The target, a candidate secreted effector protein from Blumeria hordei: MKFFSSASTAALTCLLSLVPVAHGEPYFKCTQNTIFTMAELQRDKVYFLETNAKHGDPLGPNGEAYPTHRYSMIPNRGYTTTYLFQLVDEAPTFRVFEKQSREFYPCNLIEN

The starting binder, an antibody Fv: VH: QVQLVQSGGGVVQPGRSLKLSCLASGYTFLDSSMNWVKQRPGRGLEWIGRIEAQLDIIHYNQDFKDRFTISRDKSKNTLYLQMNSLRPEDTAVYYCARNKNGPAADWGQGTLVTVSS VL: DIQMTQSPSTLSASVGDRVTITCKASENVYRSVSWYQQKPGKAPKLLIYGASTLQTGVPSRFSGSGSGTDFTLTISSLQPDDFATYYCGQKSWSSDTFGQGTKVEVK

Predicted complex (target, then binder):
Amino acid sequence: MKFFSSASTAALTCLLSLVPVAHGEPYFKCTQNTIFTMAELQRDKVYFLETNAKHGDPLGPNGEAYPTHRYSMIPNRGYTTTYLFQLVDEAPTFRVFEKQSREFYPCNLIEN
Amino acid sequence: QVQLVQSGGGVVQPGRSLKLSCLASGYTFLDSSMNWVKQRPGRGLEWIGRIEAQLDIIHYNQDFKDRFTISRDKSKNTLYLQMNSLRPEDTAVYYCARNKNGPAADWGQGTLVTVSS
Amino acid sequence: DIQMTQSPSTLSASVGDRVTITCKASENVYRSVSWYQQKPGKAPKLLIYGASTLQTGVPSRFSGSGSGTDFTLTISSLQPDDFATYYCGQKSWSSDTFGQGTKVEVK
């Protein structure tokens, strides 16, 4: 998995263009055909840190903060987009958001 | 209906070990994180630790992590608390609890452990 | 560790009274506070989570408020079934902490 804190890399986006997602593997779908598979997030769980959570990040249903990772890249449309990932203590284990206009919007979990 | 049925308590001498069990039903066992909580007679609630839902990440209260181990058996829908080197101050009721929407929403009936000579 | 300081320790009240219990966290816990009711010989029962969200099946006379470090449980009109011990609890990723409890007893 290729979650980098402040470093913007295109490596994950390039892998998304090549990653097969049709075999029933759950994935999060963001805008601009950007996806993050469950397997990718599970492999990189070590990058999710409580100290990365910031005021204003999405909270859980109990109002709690979660271990967080941030990743910025340039998807197909050529502008930098920030993604926020949270490690959650209930299924499905992760939450994924895309930042637009200073707001975080959830990416949709697709299962089969 | 969610149920947490506890067993494994009893009276033991200091220095001995016990393993408590918590049998879960009524939900998909690995969808929720689960906790152990201690309550000494006439005293408040004290969190021992939690095992996370899908992942085998376990968090401990530092006061317990040297002597107590949390584990689970997915095939038996059972959560365990292994308690070693028991002391008289470990005399308490021990609860298992399942987290839902964040906090501990479902609780077992409690298991009494008595540590005395 | 995050400490939860609950007050008062004991509260004498009559049926119909408005009861207020407070809980203070030693550091910011956002809204990650829950309130529990416990009667002798029974497991705790979740009343409120996320500081203010009422658990299903809990009477509407119970309410919660607060964020950050200061939290309150209120019983608007105490009923006979409400004499019990109440705990606040915070949940973080790596640890949980309970307040020491408030016993609400017959005046």

The site consisted mainly of two stretches of the target, a loop from Leu59 to Pro67 and a strand and loop from Leu87 to Thr93, which between them carried the acidic residues Glu64, Asp89 and Glu90. The light chain made most of the contacts with the first stretch and the heavy chain most of those with the second, while light Lys91 and light Trp93 reached both. Residues are numbered sequentially along each chain. All structures and binding effects here were computed, and would need experiments to confirm them. Each mutant was made from, and compared with, the best design so far, called the incumbent.

Heavy p.Leu55Ala came out level with the starting design in the prediction and was not kept. In CDR-H2, the leucine had rested against target Lys45, Leu87 and Thr93, whereas the shorter alanine made no lasting contact. That packing apparently contributed little.

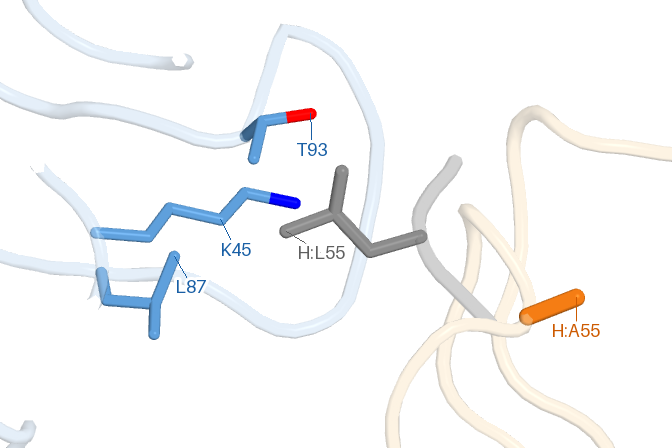
Heavy p.Leu55Ala beside target Lys45, Leu87 and Thr93, with the old side chain in gray, the new one in orange and target residues in blue. Each close-up shows one of several predicted models, with close polar atoms joined by dashes; the text follows the consensus of the predictions, so the two can differ.

Heavy p.Ser32His was predicted to stabilize the complex greatly and became the incumbent. The CDR-H1 serine had only grazed target Asp89, but histidine lay against target Glu90. Its ring offers more surface while remaining polar, which plausibly suited an acidic neighbor. The gain came despite the loss of a backbone hydrogen bond between light Ser32 and target Asn62.

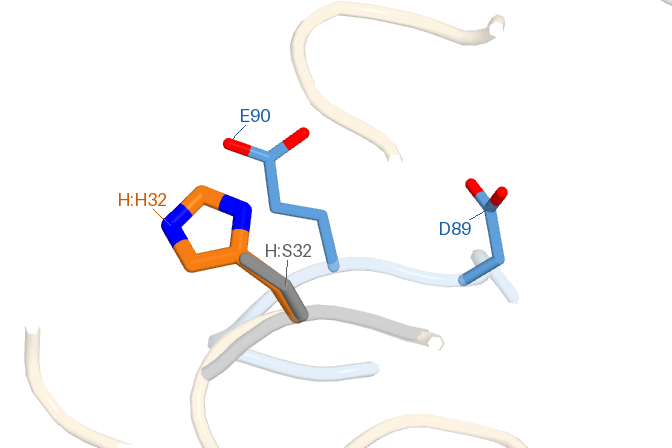
Heavy p.Ser32His near target Asp89 and Glu90.

Heavy p.His32Arg/light p.Ser92Tyr came out far behind in the prediction. The histidine had lain against target Glu90, and the CDR-L3 serine had brushed target Glu64. The mutant could not be placed reliably on the target, so its contacts were unknown. Arginine might seem a natural partner for an acidic loop, but both mutations added bulk, and either could have spoiled the fit.

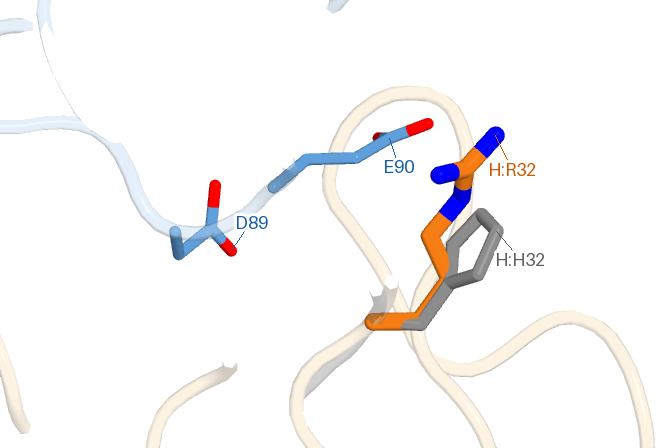
Heavy p.His32Arg, superimposed on the earlier design's pose, with target Asp89 and Glu90.

For heavy p.Asp31Ser/light p.Ser94Tyr, the prediction was a strongly destabilized complex. Serine at heavy 31 in CDR-H1 kept the backbone hydrogen bond with target Ala91 but lost the aspartate's packing there. In CDR-L3, tyrosine turned a glancing contact with target Glu50 into a fuller one. Heavy Ser33 also lost a hydrogen bond to the backbone of target Asp89. The losses may have outweighed the added aromatic surface, though neither mutation could be singled out.

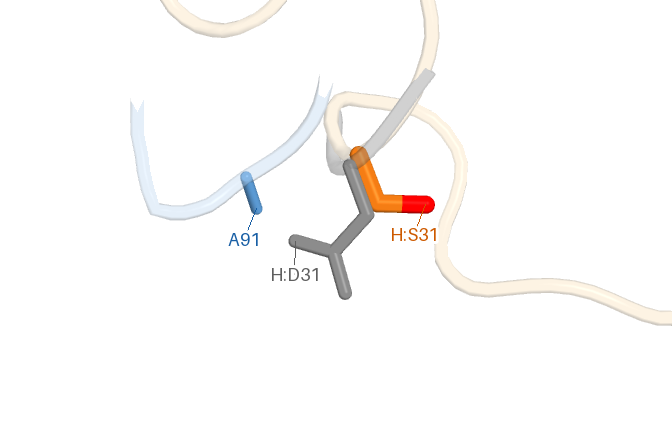
Heavy p.Asp31Ser next to target Ala91.

Light p.Tyr30Leu came out ahead in the prediction and joined heavy His32 in the incumbent. The CDR-L1 tyrosine had touched target Leu59 and Ala65, while leucine touched only Ala65. A compact aliphatic side chain may have fitted this small nonpolar patch more comfortably, but the contacts alone did not explain the gain.

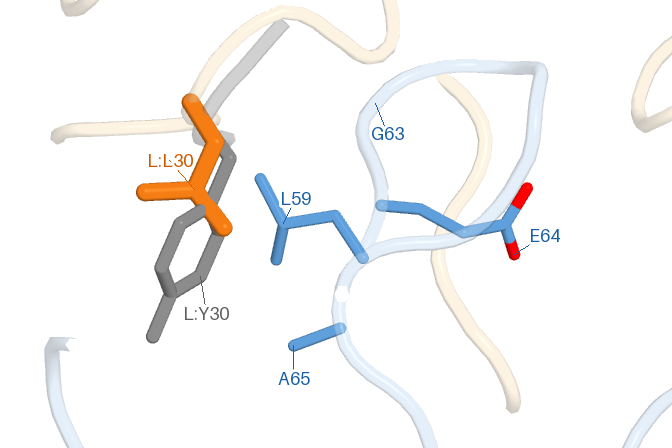
Light p.Tyr30Leu with target Leu59, Gly63, Glu64 and Ala65.

Light p.Leu30Lys was predicted to destabilize the complex, so leucine stayed. Lysine exchanged the contact with target Ala65 for one with target Leu59. Both partners are nonpolar and offer nothing to a charged amine. Since leucine had also outperformed tyrosine, the position seemed to prefer a purely hydrophobic side chain of moderate size.

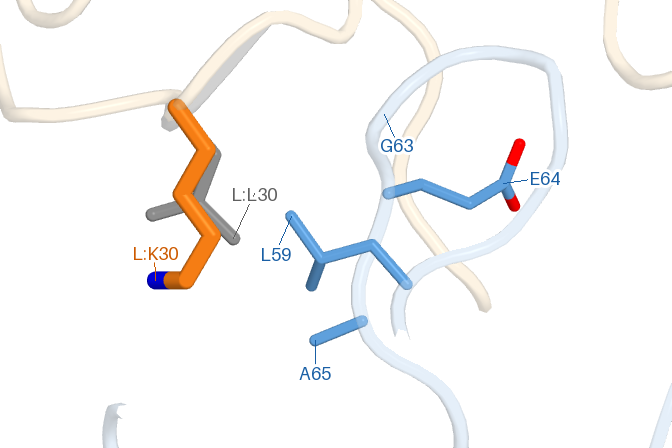
Light p.Leu30Lys alongside target Leu59, Gly63, Glu64 and Ala65.

The prediction put heavy p.Gly102Tyr/light p.Ser94Lys far behind the incumbent. The CDR-H3 glycine had sat just within reach of target Asn62, Glu64 and Asp89, and the serine had skimmed target Glu50. No trustworthy arrangement of the complex emerged for the mutant. A ring may have been too large for the place where the two target stretches met, although the lysine could also have contributed.

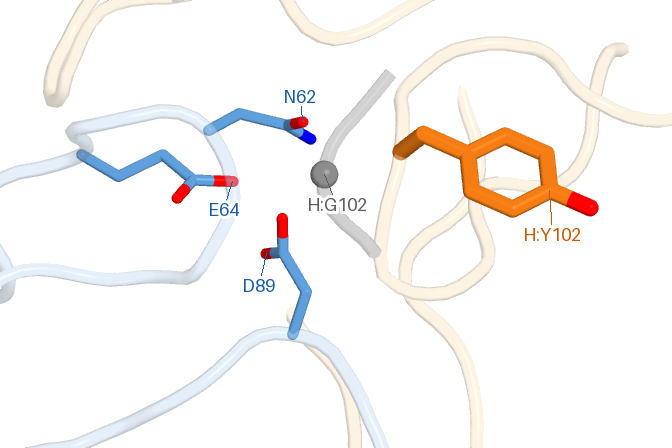
Heavy p.Gly102Tyr among target Asn62, Glu64 and Asp89.

Light p.Ser32Val was predicted to destabilize the complex severely. Like the CDR-L1 serine, valine lay against target Glu64, but other contacts shifted. Heavy Asn101 and Pro103 lost their packing against target Pro61 and Asn62, respectively, heavy Glu52 was no longer close to target Asp89, and heavy Gln54 settled against target Thr93. A branched, nonpolar side chain beside a glutamate may have disturbed how the whole Fv was seated.

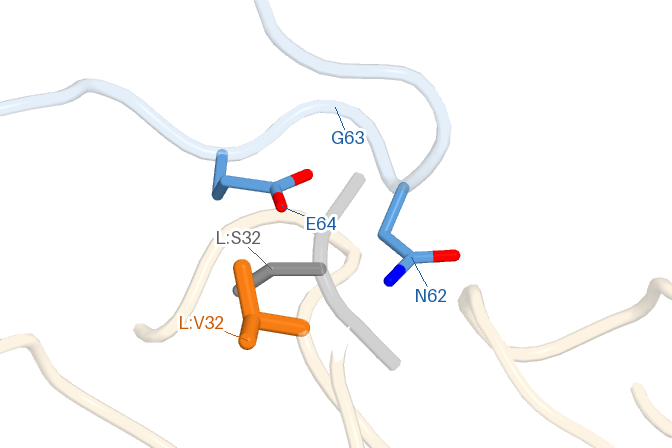
Light p.Ser32Val beside target Asn62, Gly63 and Glu64.

Heavy p.Gln54Leu/p.Asn101Tyr fell far behind in the prediction. Gln54 in CDR-H2 had made only marginal contact with target Ala91 and Thr93. Asn101 in CDR-H3 had been more involved, resting on target Pro61 and hydrogen bonding through its backbone to target Glu90. Tyrosine may have crowded that arrangement, but with two mutations and no dependable model of the complex, the cause remained open.

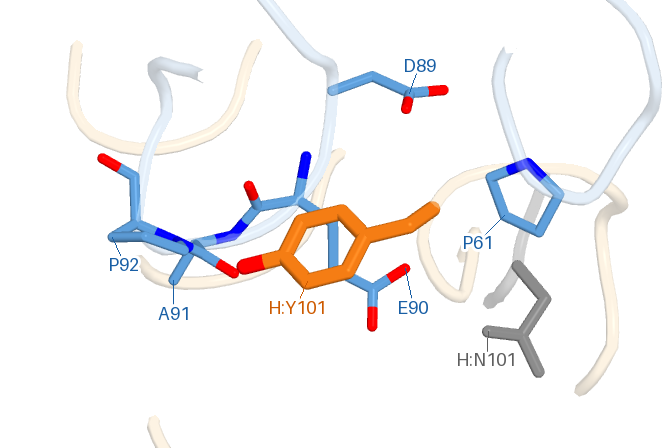
Heavy p.Asn101Tyr, overlaid on the earlier design's pose, with target Pro61 and Asp89 through Pro92.

With heavy p.Ile57Glu/p.Gly102Asp, the complex was predicted to be greatly destabilized. The CDR-H2 isoleucine had lightly touched target Leu87, and the glycine had bordered target Asn62, Glu64 and Asp89. The mutant's placement was uncertain. Repulsion was a reasonable explanation, since the pair added two carboxylates facing an already acidic site, but the loss of glycine's small size could also have mattered.

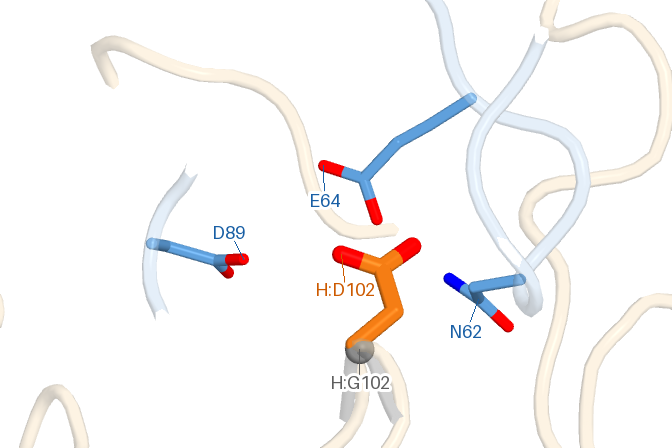
Heavy p.Gly102Asp, set onto the earlier design's pose, with target Asn62, Glu64 and Asp89.

Heavy p.Thr28Ile left the prediction essentially unchanged, and the incumbent stood. Neither threonine nor isoleucine at this CDR-H1 position made a persistent contact with the target, so the added hydrophobic surface presumably had no partner.

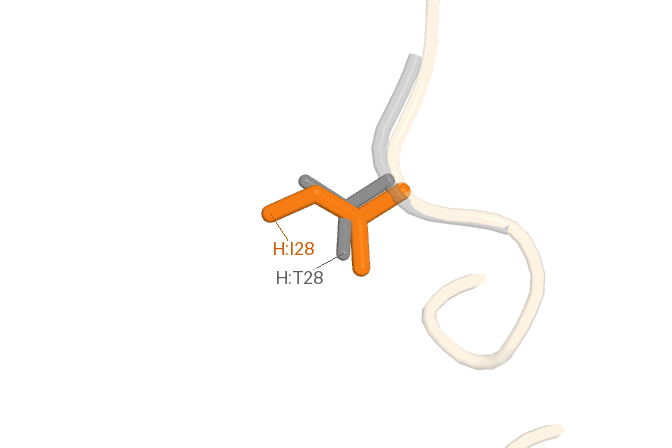
Heavy p.Thr28Ile, with no target residue near enough to be drawn.

Heavy p.Ser33Ala was predicted neither to stabilize nor to destabilize the complex appreciably, and serine was retained. Alanine preserved the backbone-to-backbone hydrogen bond between CDR-H1 and target Asp89 but lacked the hydroxyl that had also bonded to that residue's backbone. Meanwhile heavy Gln54 gained packing against target Thr93, and light Lys91 against target Glu64. Either the hydroxyl was worth little or these contacts made up for it.

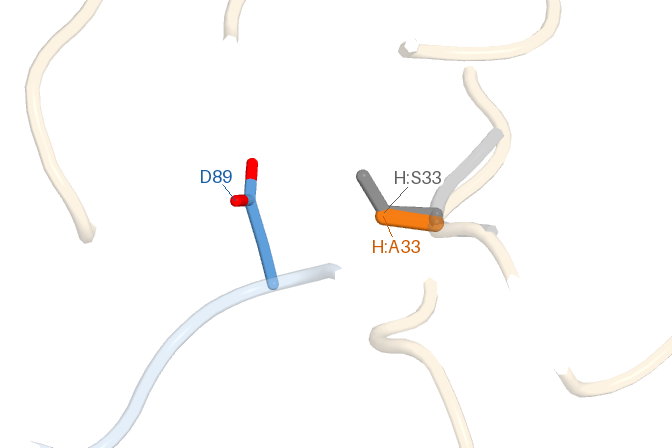
Heavy p.Ser33Ala next to target Asp89.

Light p.Ser32Gly came out behind by a wide margin in the prediction. It removed the side chain that had rested on target Glu64, and no convincing bound structure was found. Glycine may also have loosened CDR-L1. Taken with the valine mutant, this suggested that the position needed a side chain both small and polar.

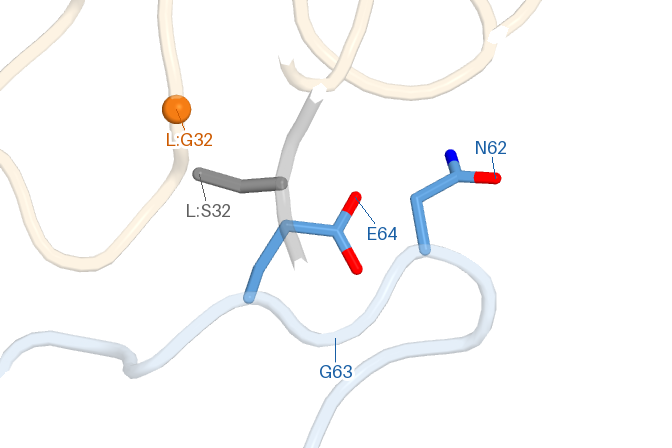
Light p.Ser32Gly near target Asn62, Gly63 and Glu64.

Light p.Gly50Trp was predicted to destabilize the complex markedly. The backbone of this CDR-L2 glycine had hydrogen bonded to target Asn62. Such a close approach probably left no space for an indole ring, although the mutant's modelled position was too uncertain to show a particular clash.

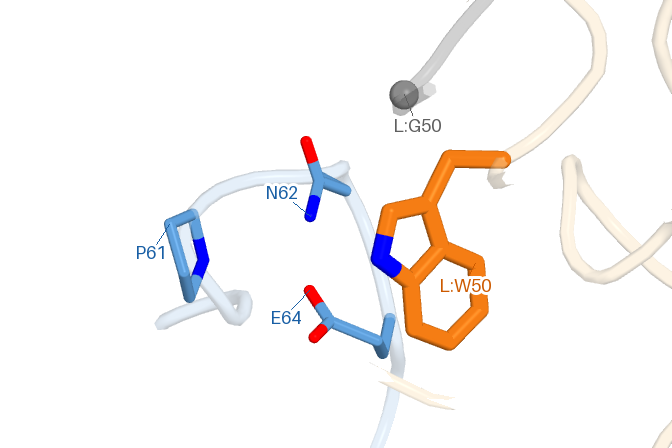
Light p.Gly50Trp with target Pro61, Asn62 and Glu64.

Heavy p.Asn101Phe ended far behind the incumbent in the prediction. Asparagine had linked the two target stretches through Pro61 and Glu90, whereas the phenylalanine mutant had no well-defined binding mode. This time an aromatic residue had been introduced here alone, which strengthened the inference that a bulky ring did not suit this part of CDR-H3.

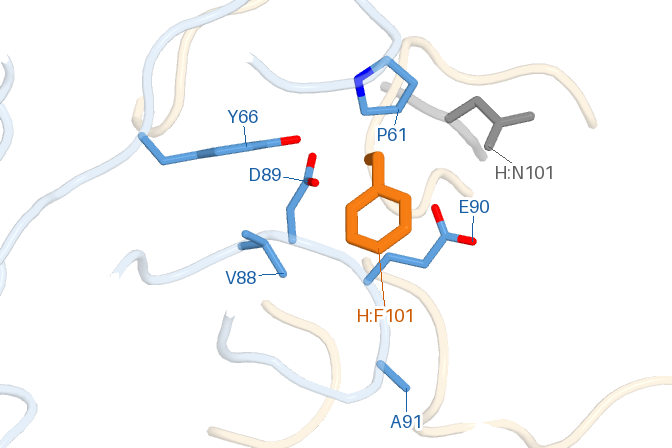
Heavy p.Asn101Phe, superimposed on the earlier design's pose, with target Pro61, Tyr66 and Val88 through Ala91.

For light p.Lys91His, a large destabilization was predicted. The CDR-L3 lysine had formed salt bridges with both target Glu64 and Asp89, and the mutant could not be positioned with confidence. Histidine is shorter and mostly uncharged at neutral pH, so it probably lacked the reach and the charge to serve those two carboxylates.

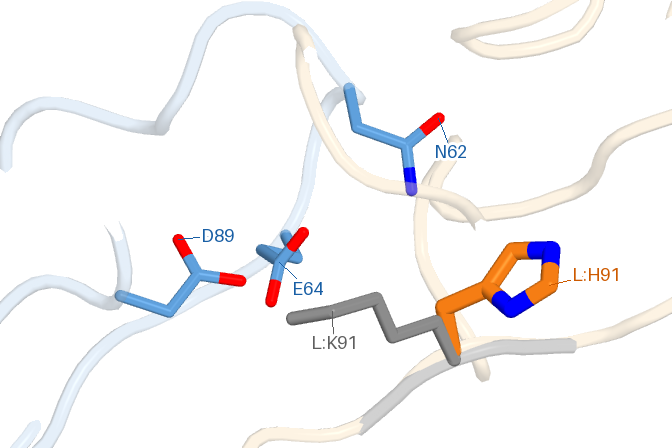
Light p.Lys91His, overlaid on the earlier design's pose, with target Asn62, Glu64 and Asp89.

Heavy p.Glu52Gly/light p.Asp96Ser was predicted to stabilize the complex, and both mutations entered the incumbent. The CDR-H2 glutamate had held a negative charge close to target Asp89. Glycine made no lasting contact itself, but heavy Arg50 now formed a salt bridge with that aspartate and heavy Ser33 packed against it. Light position 96 in CDR-L3 had no regular contact before or after. Relief of repulsion was a likely explanation, though both mutations removed negative charge and their shares could not be separated.

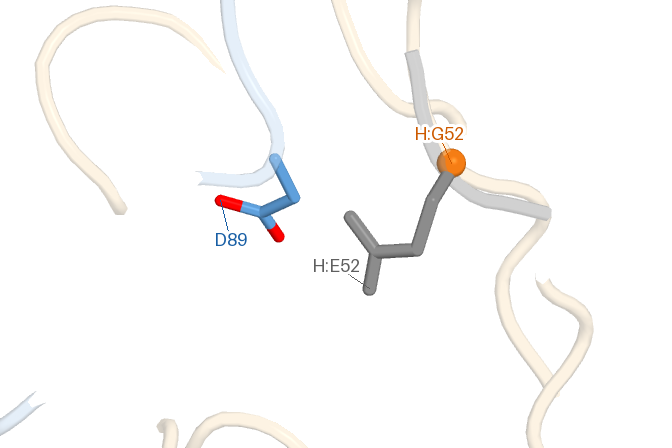
Heavy p.Glu52Gly beside target Asp89.

Light p.Trp93Phe came out about even with the incumbent in the prediction and was not adopted. Phenylalanine in CDR-L3 covered the same target residues as tryptophan: Glu50, Pro67, Leu87, Val88 and Asp89. Elsewhere, heavy Leu55 gained a contact with target Gln42, and light Ser94 a hydrogen bond to target Glu50. The smaller aromatic ring seemed sufficient for this surface.

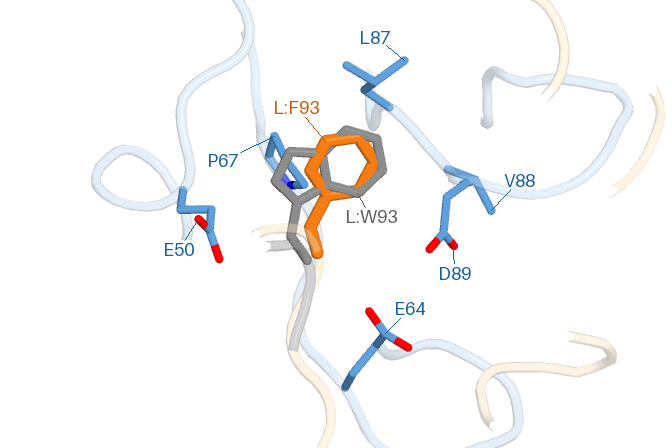
Light p.Trp93Phe among target Glu50, Glu64, Pro67, Leu87, Val88 and Asp89.

The best design overall carried heavy p.Ser32His/p.Glu52Gly and light p.Tyr30Leu/p.Asp96Ser. It came out far ahead of the starting design in the prediction, with a confidently modelled interface.

Its sequence: VH: QVQLVQSGGGVVQPGRSLKLSCLASGYTFLDHSMNWVKQRPGRGLEWIGRIGAQLDIIHYNQDFKDRFTISRDKSKNTLYLQMNSLRPEDTAVYYCARNKNGPAADWGQGTLVTVSS VL: DIQMTQSPSTLSASVGDRVTITCKASENVLRSVSWYQQKPGKAPKLLIYGASTLQTGVPSRFSGSGSGTDFTLTISSLQPDDFATYYCGQKSWSSSTFGQGTKVEVK

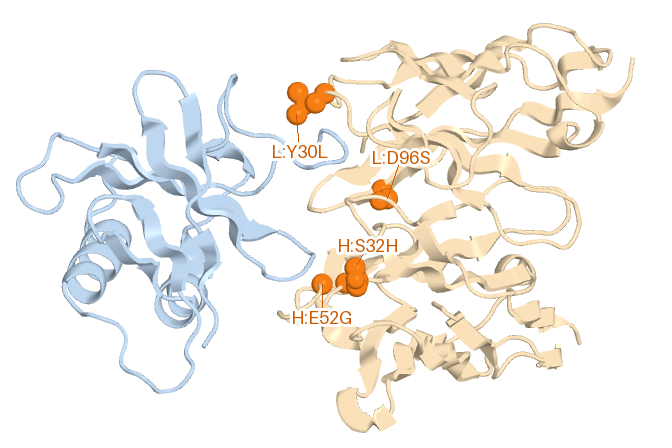
The whole final complex, with the target in pale blue, the binder in pale orange and the side chains that differ from the start as orange spheres.

The predictions favored a binder that complemented the target's acidic residues. That meant a long positive side chain at light 91 between target Glu64 and Asp89, heavy Arg50 paired with target Asp89, and histidine at heavy 32 against target Glu90. Backbone hydrogen bonds ran from heavy Asp31, Ser33 and Asn101 to target Ala91, Asp89 and Glu90, respectively, and from light Arg31 to target Gly63. For the nonpolar surfaces, the predictions favored leucine at light 30 against target Ala65 and accepted either tryptophan or phenylalanine at light 93. Heavy positions 28, 33 and 55 tolerated the one substitution tried at each.

The predictions also favored keeping small residues along the target's Pro61 to Glu64 segment: serine at light 32, glycine at light 50, asparagine at heavy 101 and, on the weaker evidence of double mutants, glycine at heavy 102. They argued against bulky side chains at those positions, against giving up the lysine at light 91, and probably against placing negative charge near target Asp89.